# Tuning a minibinder against a plant butirosin biosynthesis protein

The starting design was a helical minibinder of 64 residues, set against a helix and neighbouring loops of a butirosin biosynthesis protein from green plants (Viridiplantae). All structures and binding effects described here came from computation, not measurement.

Target sequence, possibly one domain of the protein: MASSSSSASSEGQSTIPSQPTDLTQLNNESDFQSLLSSDRYLSICGFGSLLSERSARSTFPDLINFRIAKLNGFRRVFAHVAPIFFERGIANPLTQEISSLSVEPFEGETLLVTVFEIKESEIPSFIEREHEFRFLAVVPETLDGIPFNRPAVLCGRYSDEEYFQFRCKGSKEIYFQRYGRYGIDKIWRDDILPCRVYLRHCVLAAKNLSDVAYNNFLDHTFLGDRKTTIREYLDTKGSGIMEEEPPELLKTRYGG

Starting binder: SMTIAEFAILVMRWFKSQGLPTDDDDIDNAKGWSDEELKKTIRKYMYEANGKPVNLEALLSFYY

This is the structural model for those sequences.
Amino acid sequence: MASSSSSASSEGQSTIPSQPTDLTQLNNESDFQSLLSSDRYLSICGFGSLLSERSARSTFPDLINFRIAKLNGFRRVFAHVAPIFFERGIANPLTQEISSLSVEPFEGETLLVTVFEIKESEIPSFIEREHEFRFLAVVPETLDGIPFNRPAVLCGRYSDEEYFQFRCKGSKEIYFQRYGRYGIDKIWRDDILPCRVYLRHCVLAAKNLSDVAYNNFLDHTFLGDRKTTIREYLDTKGSGIMEEEPPELLKTRYGG
Amino acid sequence: SMTIAEFAILVMRWFKSQGLPTDDDDIDNAKGWSDEELKKTIRKYMYEANGKPVNLEALLSFYY
Repeated sequence: MASSSSSASSEGQSTIPSQPTDLTQLNNESDFQSLLSSDRYLSICGFGSLLSERSARSTFPDLINFRIAKLNGFRRVFAHVAPIFFERGIANPLTQEISSLSVEPFEGETLLVTVFEIKESEIPSFIEREHEFRFLAVVPETLDGIPFNRPAVLCGRYSDEEYFQFRCKGSKEIYFQRYGRYGIDKIWRDDILPCRVYLRHCVLAAKNLSDVAYNNFLDHTFLGDRKTTIREYLDTKGSGIMEEEPPELLKTRYGG
Repeated sequence: SMTIAEFAILVMRWFKSQGLPTDDDDIDNAKGWSDEELKKTIRKYMYEANGKPVNLEALLSFYY
């Protein structure tokens, strides 16, 4: 269960919009099957650790066509409390440096993302591994602004109530297995900071893609306040993060 | 909804399922314990699992 990423936001004093106009949520395996190519591949849109081809291939060894793309209408925010960081010992609850990325609808933003294809046989593993997120069908563009001719699946955020009801099926036992055992009582928070190892990994991954992706990540990815950019954070309270090596056993997983 | 005793038992059963030290008598008897005994037990196991204190009040608010 190596990589995960996605989420949502408020705009114009509304609550977090449930979806942008024309956005389709995927609720079951048959919804995913409707997005398969004629060759039985599903397109995945990555925006965090999946900006790293090495990370993507650790999860999906047989993926094809790993490439950069643009995604309009979403912003990238460090607001997801990720259980895997507690499991791996890289979350710091004393400093609240515990978050991974999520994306959420936001008109006017453009993200540099990755797109790649996975086999139909890998879809059940994808759904299980990304159980923390809502699945959204989106249409990325080439860097020249040409829409792809096929939707890709994006992992978007829930609200805590939506996650509990939909993905935990109202079961406090399932929630305990996934979150509660780590002491996590709220999944989506605006008052937390990035997990340091994960942030460094994502920045390096974006840099390895291109200068444009690197600057997009730094200038259009936000802390939970949705105001402080990653560039500002790394220049201030996050100084030193980029020089910290991951723990030895995690250097390949979180090396960019 | 879940009582505090049921939550304590859930925590202990999770510990047991992971092969971590648990006391089966505690699991069997927790429904008869006071709230304070239950909270102490939950804190103990959660601390053991996480290596640090957890916000028990927030967790109880979710489960209880």

Binder helix 1 gathered F7, L10, V11 and W14 around target F176, joined by M46 from helix 3 and Y63 from helix 4. Binder N50 hydrogen-bonded to the target backbone at R181, and Y63 did so at F176. Further out, binder M2 rested on target K172, binder K52 on target P93, and binder V54, A58 and L59 on the target loop running from G183 to D185.

Each trial was made from, and compared with, the best design so far, called the baseline. All replacements were in the binder.

## Trial 1: N50Y

Predicted affinity for the N50Y variant fell sharply. In helix 3, N50 had hydrogen-bonded to the backbone of target R181 and leaned on target Y182. With tyrosine there, the binder could not be placed reliably. A large ring probably could not reproduce the short amide's bond.

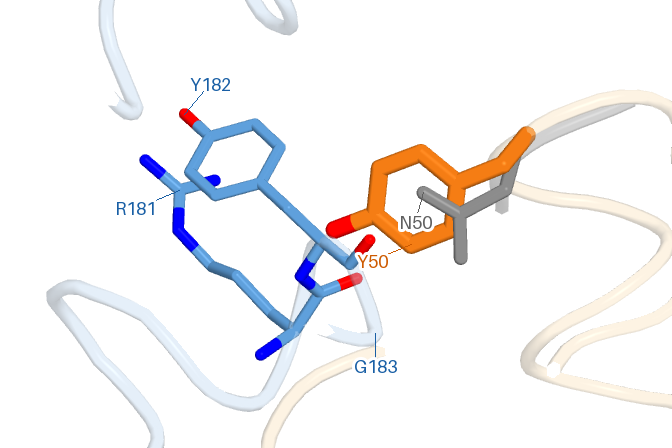
N50Y laid onto the earlier pose, with the old side chain gray, the new one orange, and target R181, Y182 and G183 blue. Throughout, dashed lines are the polar contacts of just the one model drawn; the description keeps to bonds found in a majority of the models.

## Trial 2: A49L/L59K

The A49L/L59K variant's affinity was estimated to be far below the baseline's. A49 in helix 3 had only grazed target R181, while L59 in helix 4 had lain against target G183. No dependable binding mode emerged. Crowding at position 49 or a charge at the previously nonpolar position 59 could have been responsible.

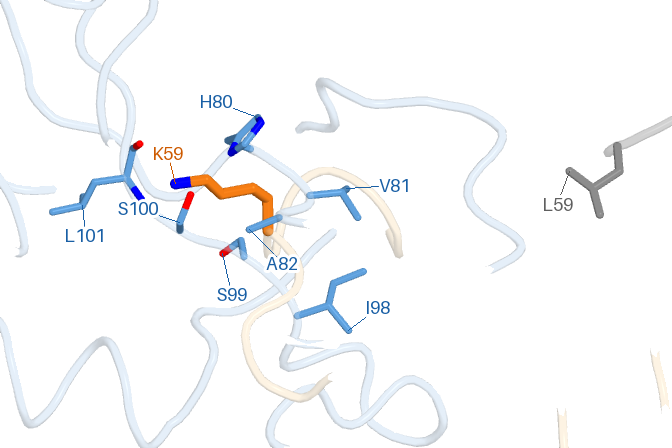
L59K laid onto the earlier pose, with target H80 to A82 and I98 to L101.

## Trial 3: K52Y

Once K52Y was introduced, the design was predicted to bind much more tightly. The lysine in this binder loop had reached only target P93. Tyrosine kept that contact, packed against target F86 and hydrogen-bonded to the backbone of target Y182. Its ring likely suited the nonpolar patch, and the gain apparently outweighed the loss of packing by binder M46 on target F176 and binder N50 on target Y182. K52Y joined the baseline.

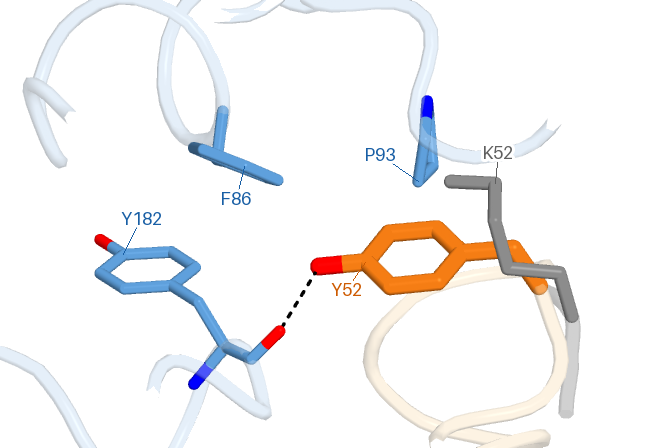
K52Y with target F86, P93 and Y182.

## Trial 4: L10E/N50Q/A58K

Predicted affinity for L10E/N50Q/A58K dropped steeply, and the binder's position became uncertain. L10 had packed against target E173 and F176, so glutamate there would face another acid and an aromatic ring. Glutamine lengthened the amide that had bonded to target R181, and lysine replaced an alanine that just reached target D185. The first two changes were plausible liabilities, but none was isolated.

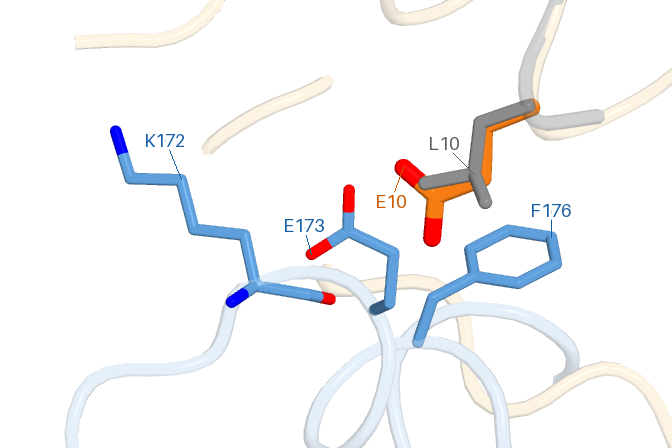
L10E laid onto the earlier pose, with target K172, E173 and F176.

## Trial 5: Y52I/A58Y

The affinity of Y52I/A58Y was estimated to be much lower than the baseline's, with no trustworthy arrangement of the complex. Isoleucine lacked the ring and hydroxyl with which Y52 had met target F86, P93 and Y182. That loss was a likely cause, although the added bulk beside target D185 may also have mattered.

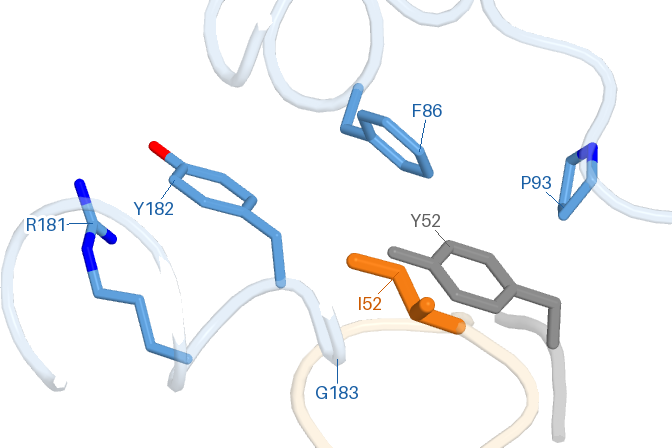
Y52I with target F86, P93 and R181 to G183.

## Trial 6: M2V/L10Y/A58L

With M2V/L10Y/A58L in place, the design became a weaker binder in the prediction. Y10 kept the packing on target E173 and F176 and added hydrogen bonds to Q177 and the E173 backbone, while L58 settled against target D185. However, V2 lost hold of target K172, and binder L59 left target G183. New hydrogen bonds did not guarantee a better design.

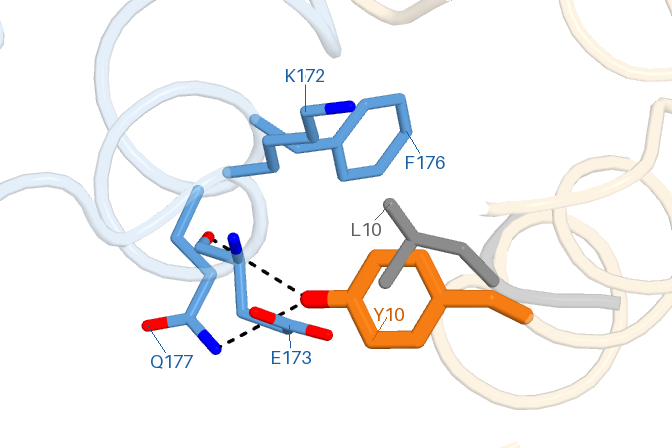
L10Y with target K172, E173, F176 and Q177.

## Trial 7: M2D/Q18D/A58Q

Predicted affinity for M2D/Q18D/A58Q went down. Position 18 in helix 1, previously without a steady partner, formed a salt bridge with target R181. D2 gave up methionine's packing on target K172, and Q58 merely brushed target D185, as alanine had. Exposed salt bridges often contribute little, and this one apparently did not cover the combined costs.

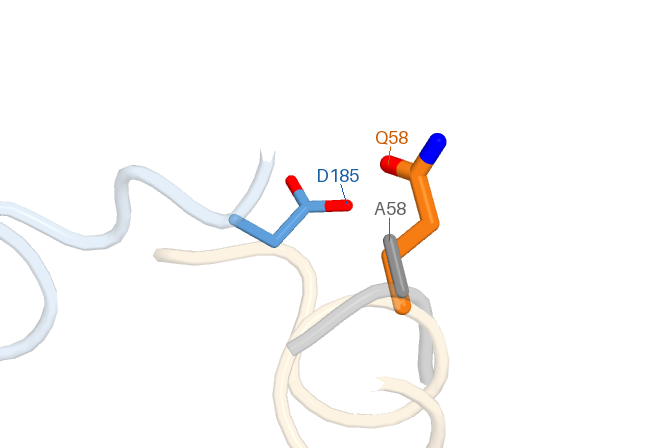
A58Q with target D185.

## Trial 8: S1P/N50S/L59F

The S1P/N50S/L59F variant's estimated affinity was far lower than the baseline's, and its placement was unresolved. S1 had hardly touched target K172, making the other changes likelier causes. Serine may have been too short to bond to the backbone of target R181, and phenylalanine may have fitted poorly where leucine had met target G183 and D185.

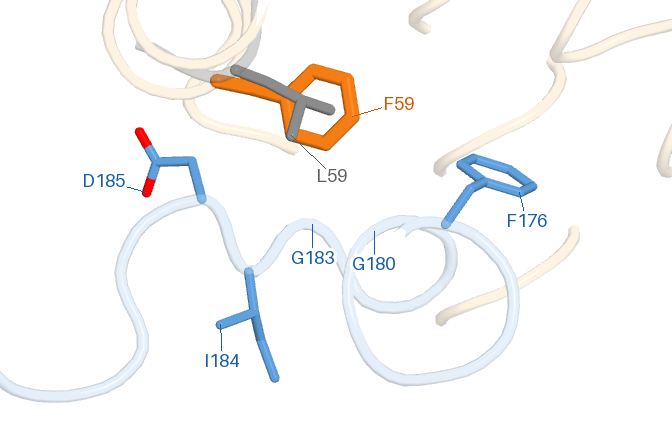
L59F with target F176, G180 and G183 to D185.

## Trial 9: W14Y/L59Q/F62A

Once W14Y/L59Q/F62A was introduced, modelled binding became much weaker, leaving no reliable complex to inspect. W14 had covered target F176, Q177 and R181, L59 had met target G183 and D185, and F62 in helix 4 had rested on target F164 and Y175. Each replacement reduced nonpolar surface, but their effects could not be separated.

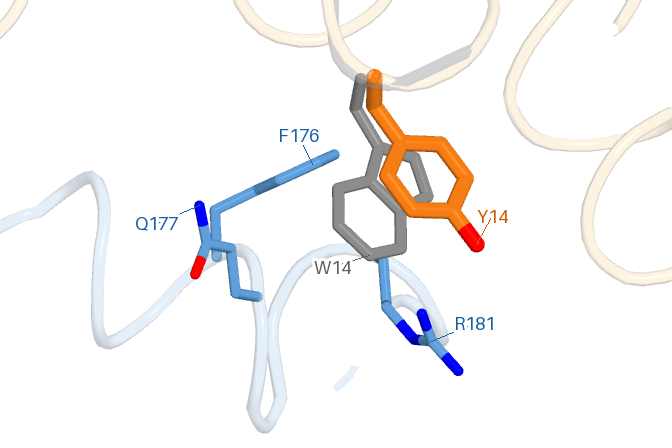
W14Y laid onto the earlier pose, with target F176, Q177 and R181.

## Trial 10: N50V

Predicted affinity for the N50V variant declined. Valine packed against target Y182, but its side chain could not make asparagine's hydrogen bond to the backbone of target R181. Together with N50Y, this suggested that the position rewarded a well-placed polar group more than packing alone.

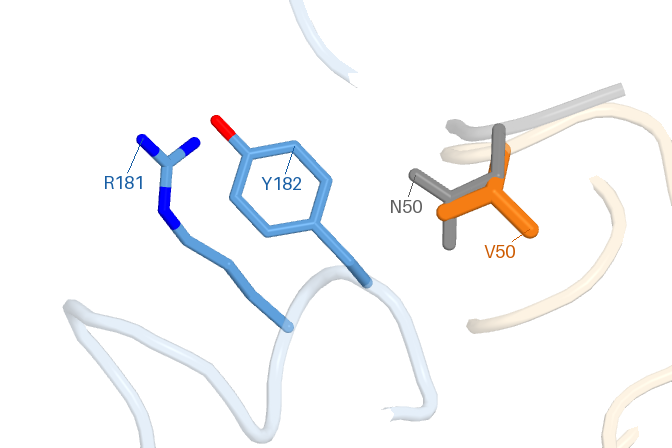
N50V with target R181 and Y182.

## Trial 11: L10K/L59Y

The affinity of L10K/L59Y was estimated to lie far below the baseline's. Binder L10 had packed on target E173 and F176, and binder L59 on target G183 and D185. Lysine might in principle have paired with E173, but no convincing binding mode appeared. Charge beside F176 or a bulky ring against the target loop could have spoiled the fit.

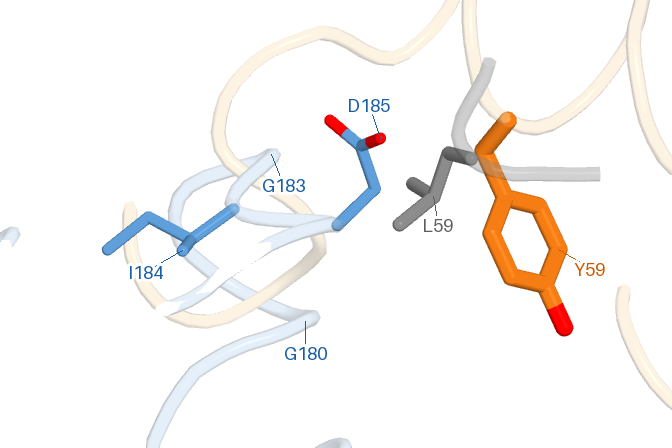
L59Y laid onto the earlier pose, with target G180 and G183 to D185.

## Trial 12: W33M/Y64L

With W33M/Y64L introduced, the design was expected to bind more tightly. Contacts at these loop positions did not explain why: before and after, position 33 had no steady partner and position 64 only skimmed target K172. Elsewhere, binder F15 gained packing on target R181 and binder Y52 on target Y182, while binder M2 left K172, perhaps reflecting a small shift in seating. Both replacements were carried forward.

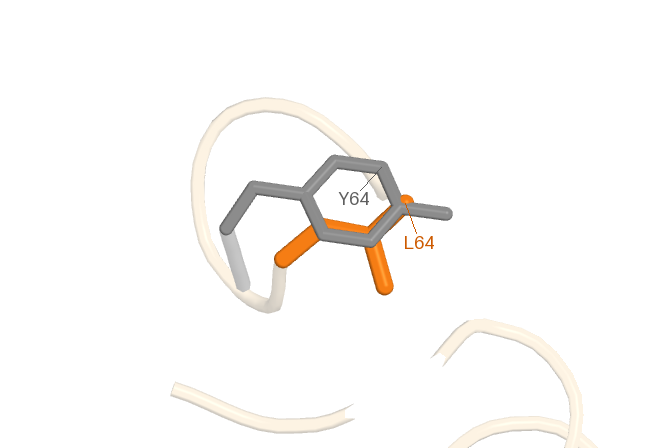
Y64L, with no target residue near enough to be drawn.

## Trial 13: W14F/P21D/F62N

Predicted affinity for W14F/P21D/F62N went up. F14 kept tryptophan's contacts with target F176, Q177 and R181, and loop position 21 remained without a steady contact. N62 still packed on target Y175 but left F164, and position 62 exchanged a backbone hydrogen bond with target K172 for a bond to the backbone of target D185.

Binder M2 and M46 also regained target K172 and F176, respectively, and binder Y63 picked up target Y175. Smaller side chains may have let the helices settle closer, though no single replacement could be credited. All three entered the baseline.

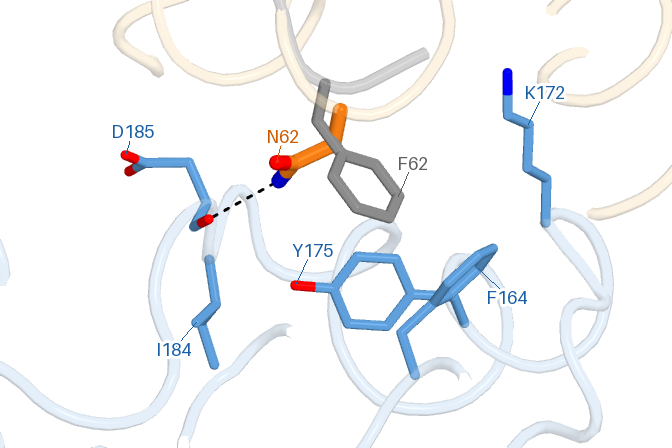
F62N with target F164, K172, Y175, I184 and D185.

## Trial 14: M2E

The M2E variant's affinity was estimated to be lower than the baseline's. Methionine had packed against target K172, whereas glutamate found no steady partner despite its complementary charge. Binder M46 also lost target F176, and binder N62 lost target Y175. Here the lysine seemed more useful for its hydrocarbon stem than for its charged tip.

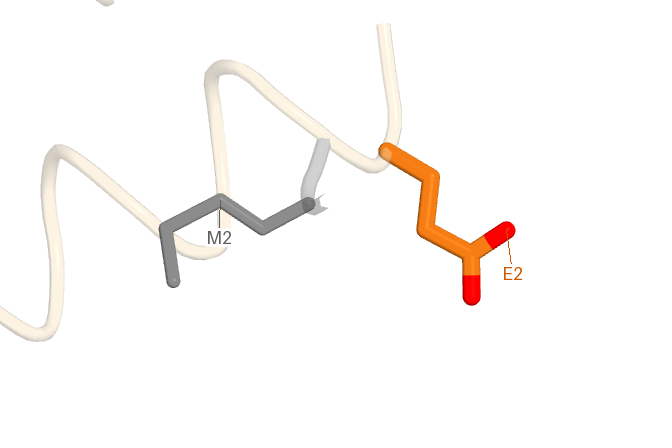
M2E, with the old binder laid onto the new pose and no target residue near enough to be drawn.

## Trial 15: M2I/Y52T

Once M2I/Y52T was introduced, predicted binding became far weaker. I2 scarcely reached target K172. T52 only grazed target P93, losing tyrosine's packing on F86 and Y182 and its bond to the Y182 backbone. Binder Y63 also lost its hydrogen bonds to target K172 and F176. Removing the ring was probably the larger cost, consistent with the isolated effect of K52Y.

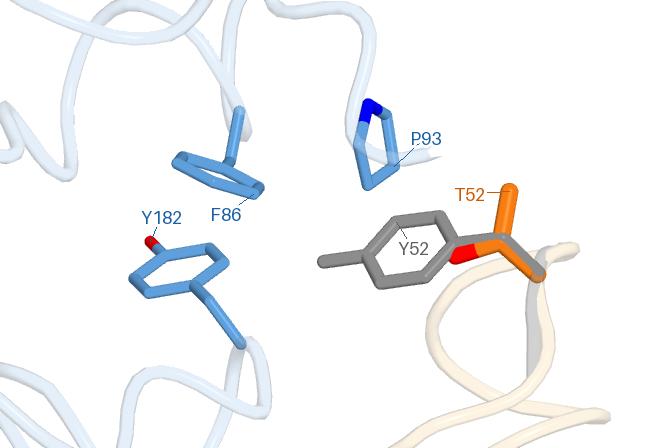
Y52T with target F86, P93 and Y182.

## Trial 16: L10H/F14V/Y63K

Predicted affinity for L10H/F14V/Y63K fell a long way, and the binder had no well-defined position. All three original residues had packed on target F176, and Y63 had also hydrogen-bonded to target K172 and F176. Smaller or more polar side chains probably dismantled the cover around that ring, though their individual shares were unknown.

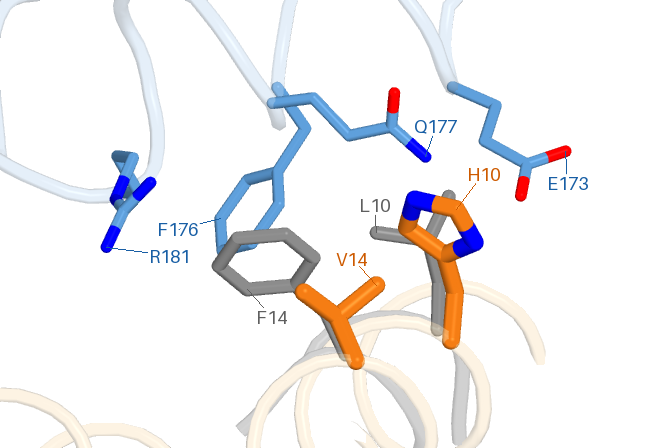
F14V and L10H laid onto the earlier pose, with target E173, F176, Q177 and R181.

## The best design and what the target wanted

The best design came from trial 13. It carried W14F/P21D/W33M/K52Y/F62N/Y64L, had a confidently modelled interface, and was predicted to bind far better than the start.

Final binder: SMTIAEFAILVMRFFKSQGLDTDDDDIDNAKGMSDEELKKTIRKYMYEANGYPVNLEALLSNYL

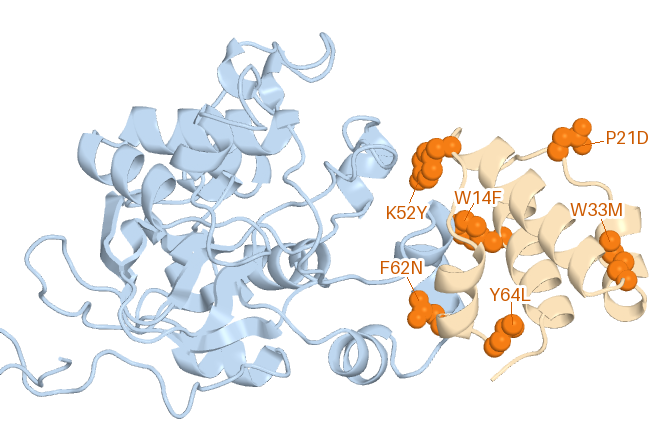
The final complex, with the target pale blue, the binder pale orange, and side chains that differ from the start as orange spheres.

The predictions favored a nonpolar cluster around target F176, supplied by binder F7, L10, V11, F14, F15, M46 and Y63. They also favored hydrogen bonds to the target backbone, from binder N50, Y52, N62 and Y63. Single replacements gave the clearest support to tyrosine at position 52, against target F86 and P93, to asparagine at 50, and to methionine over glutamate at 2. Leucine at 10 and 59, alanine at 58, phenylalanine at 14 and asparagine at 62 were supported only by combined replacements.

The predictions argued against trading Y52 for a smaller branched residue, replacing N50, thinning or charging the cluster around target F176, and putting bulky or polar groups at binder positions 58 and 59. Charges that merely complemented a nearby target residue did not rescue any variant. Overall, they favored close nonpolar packing, bordered by polar side chains of the right length to reach the target's backbone.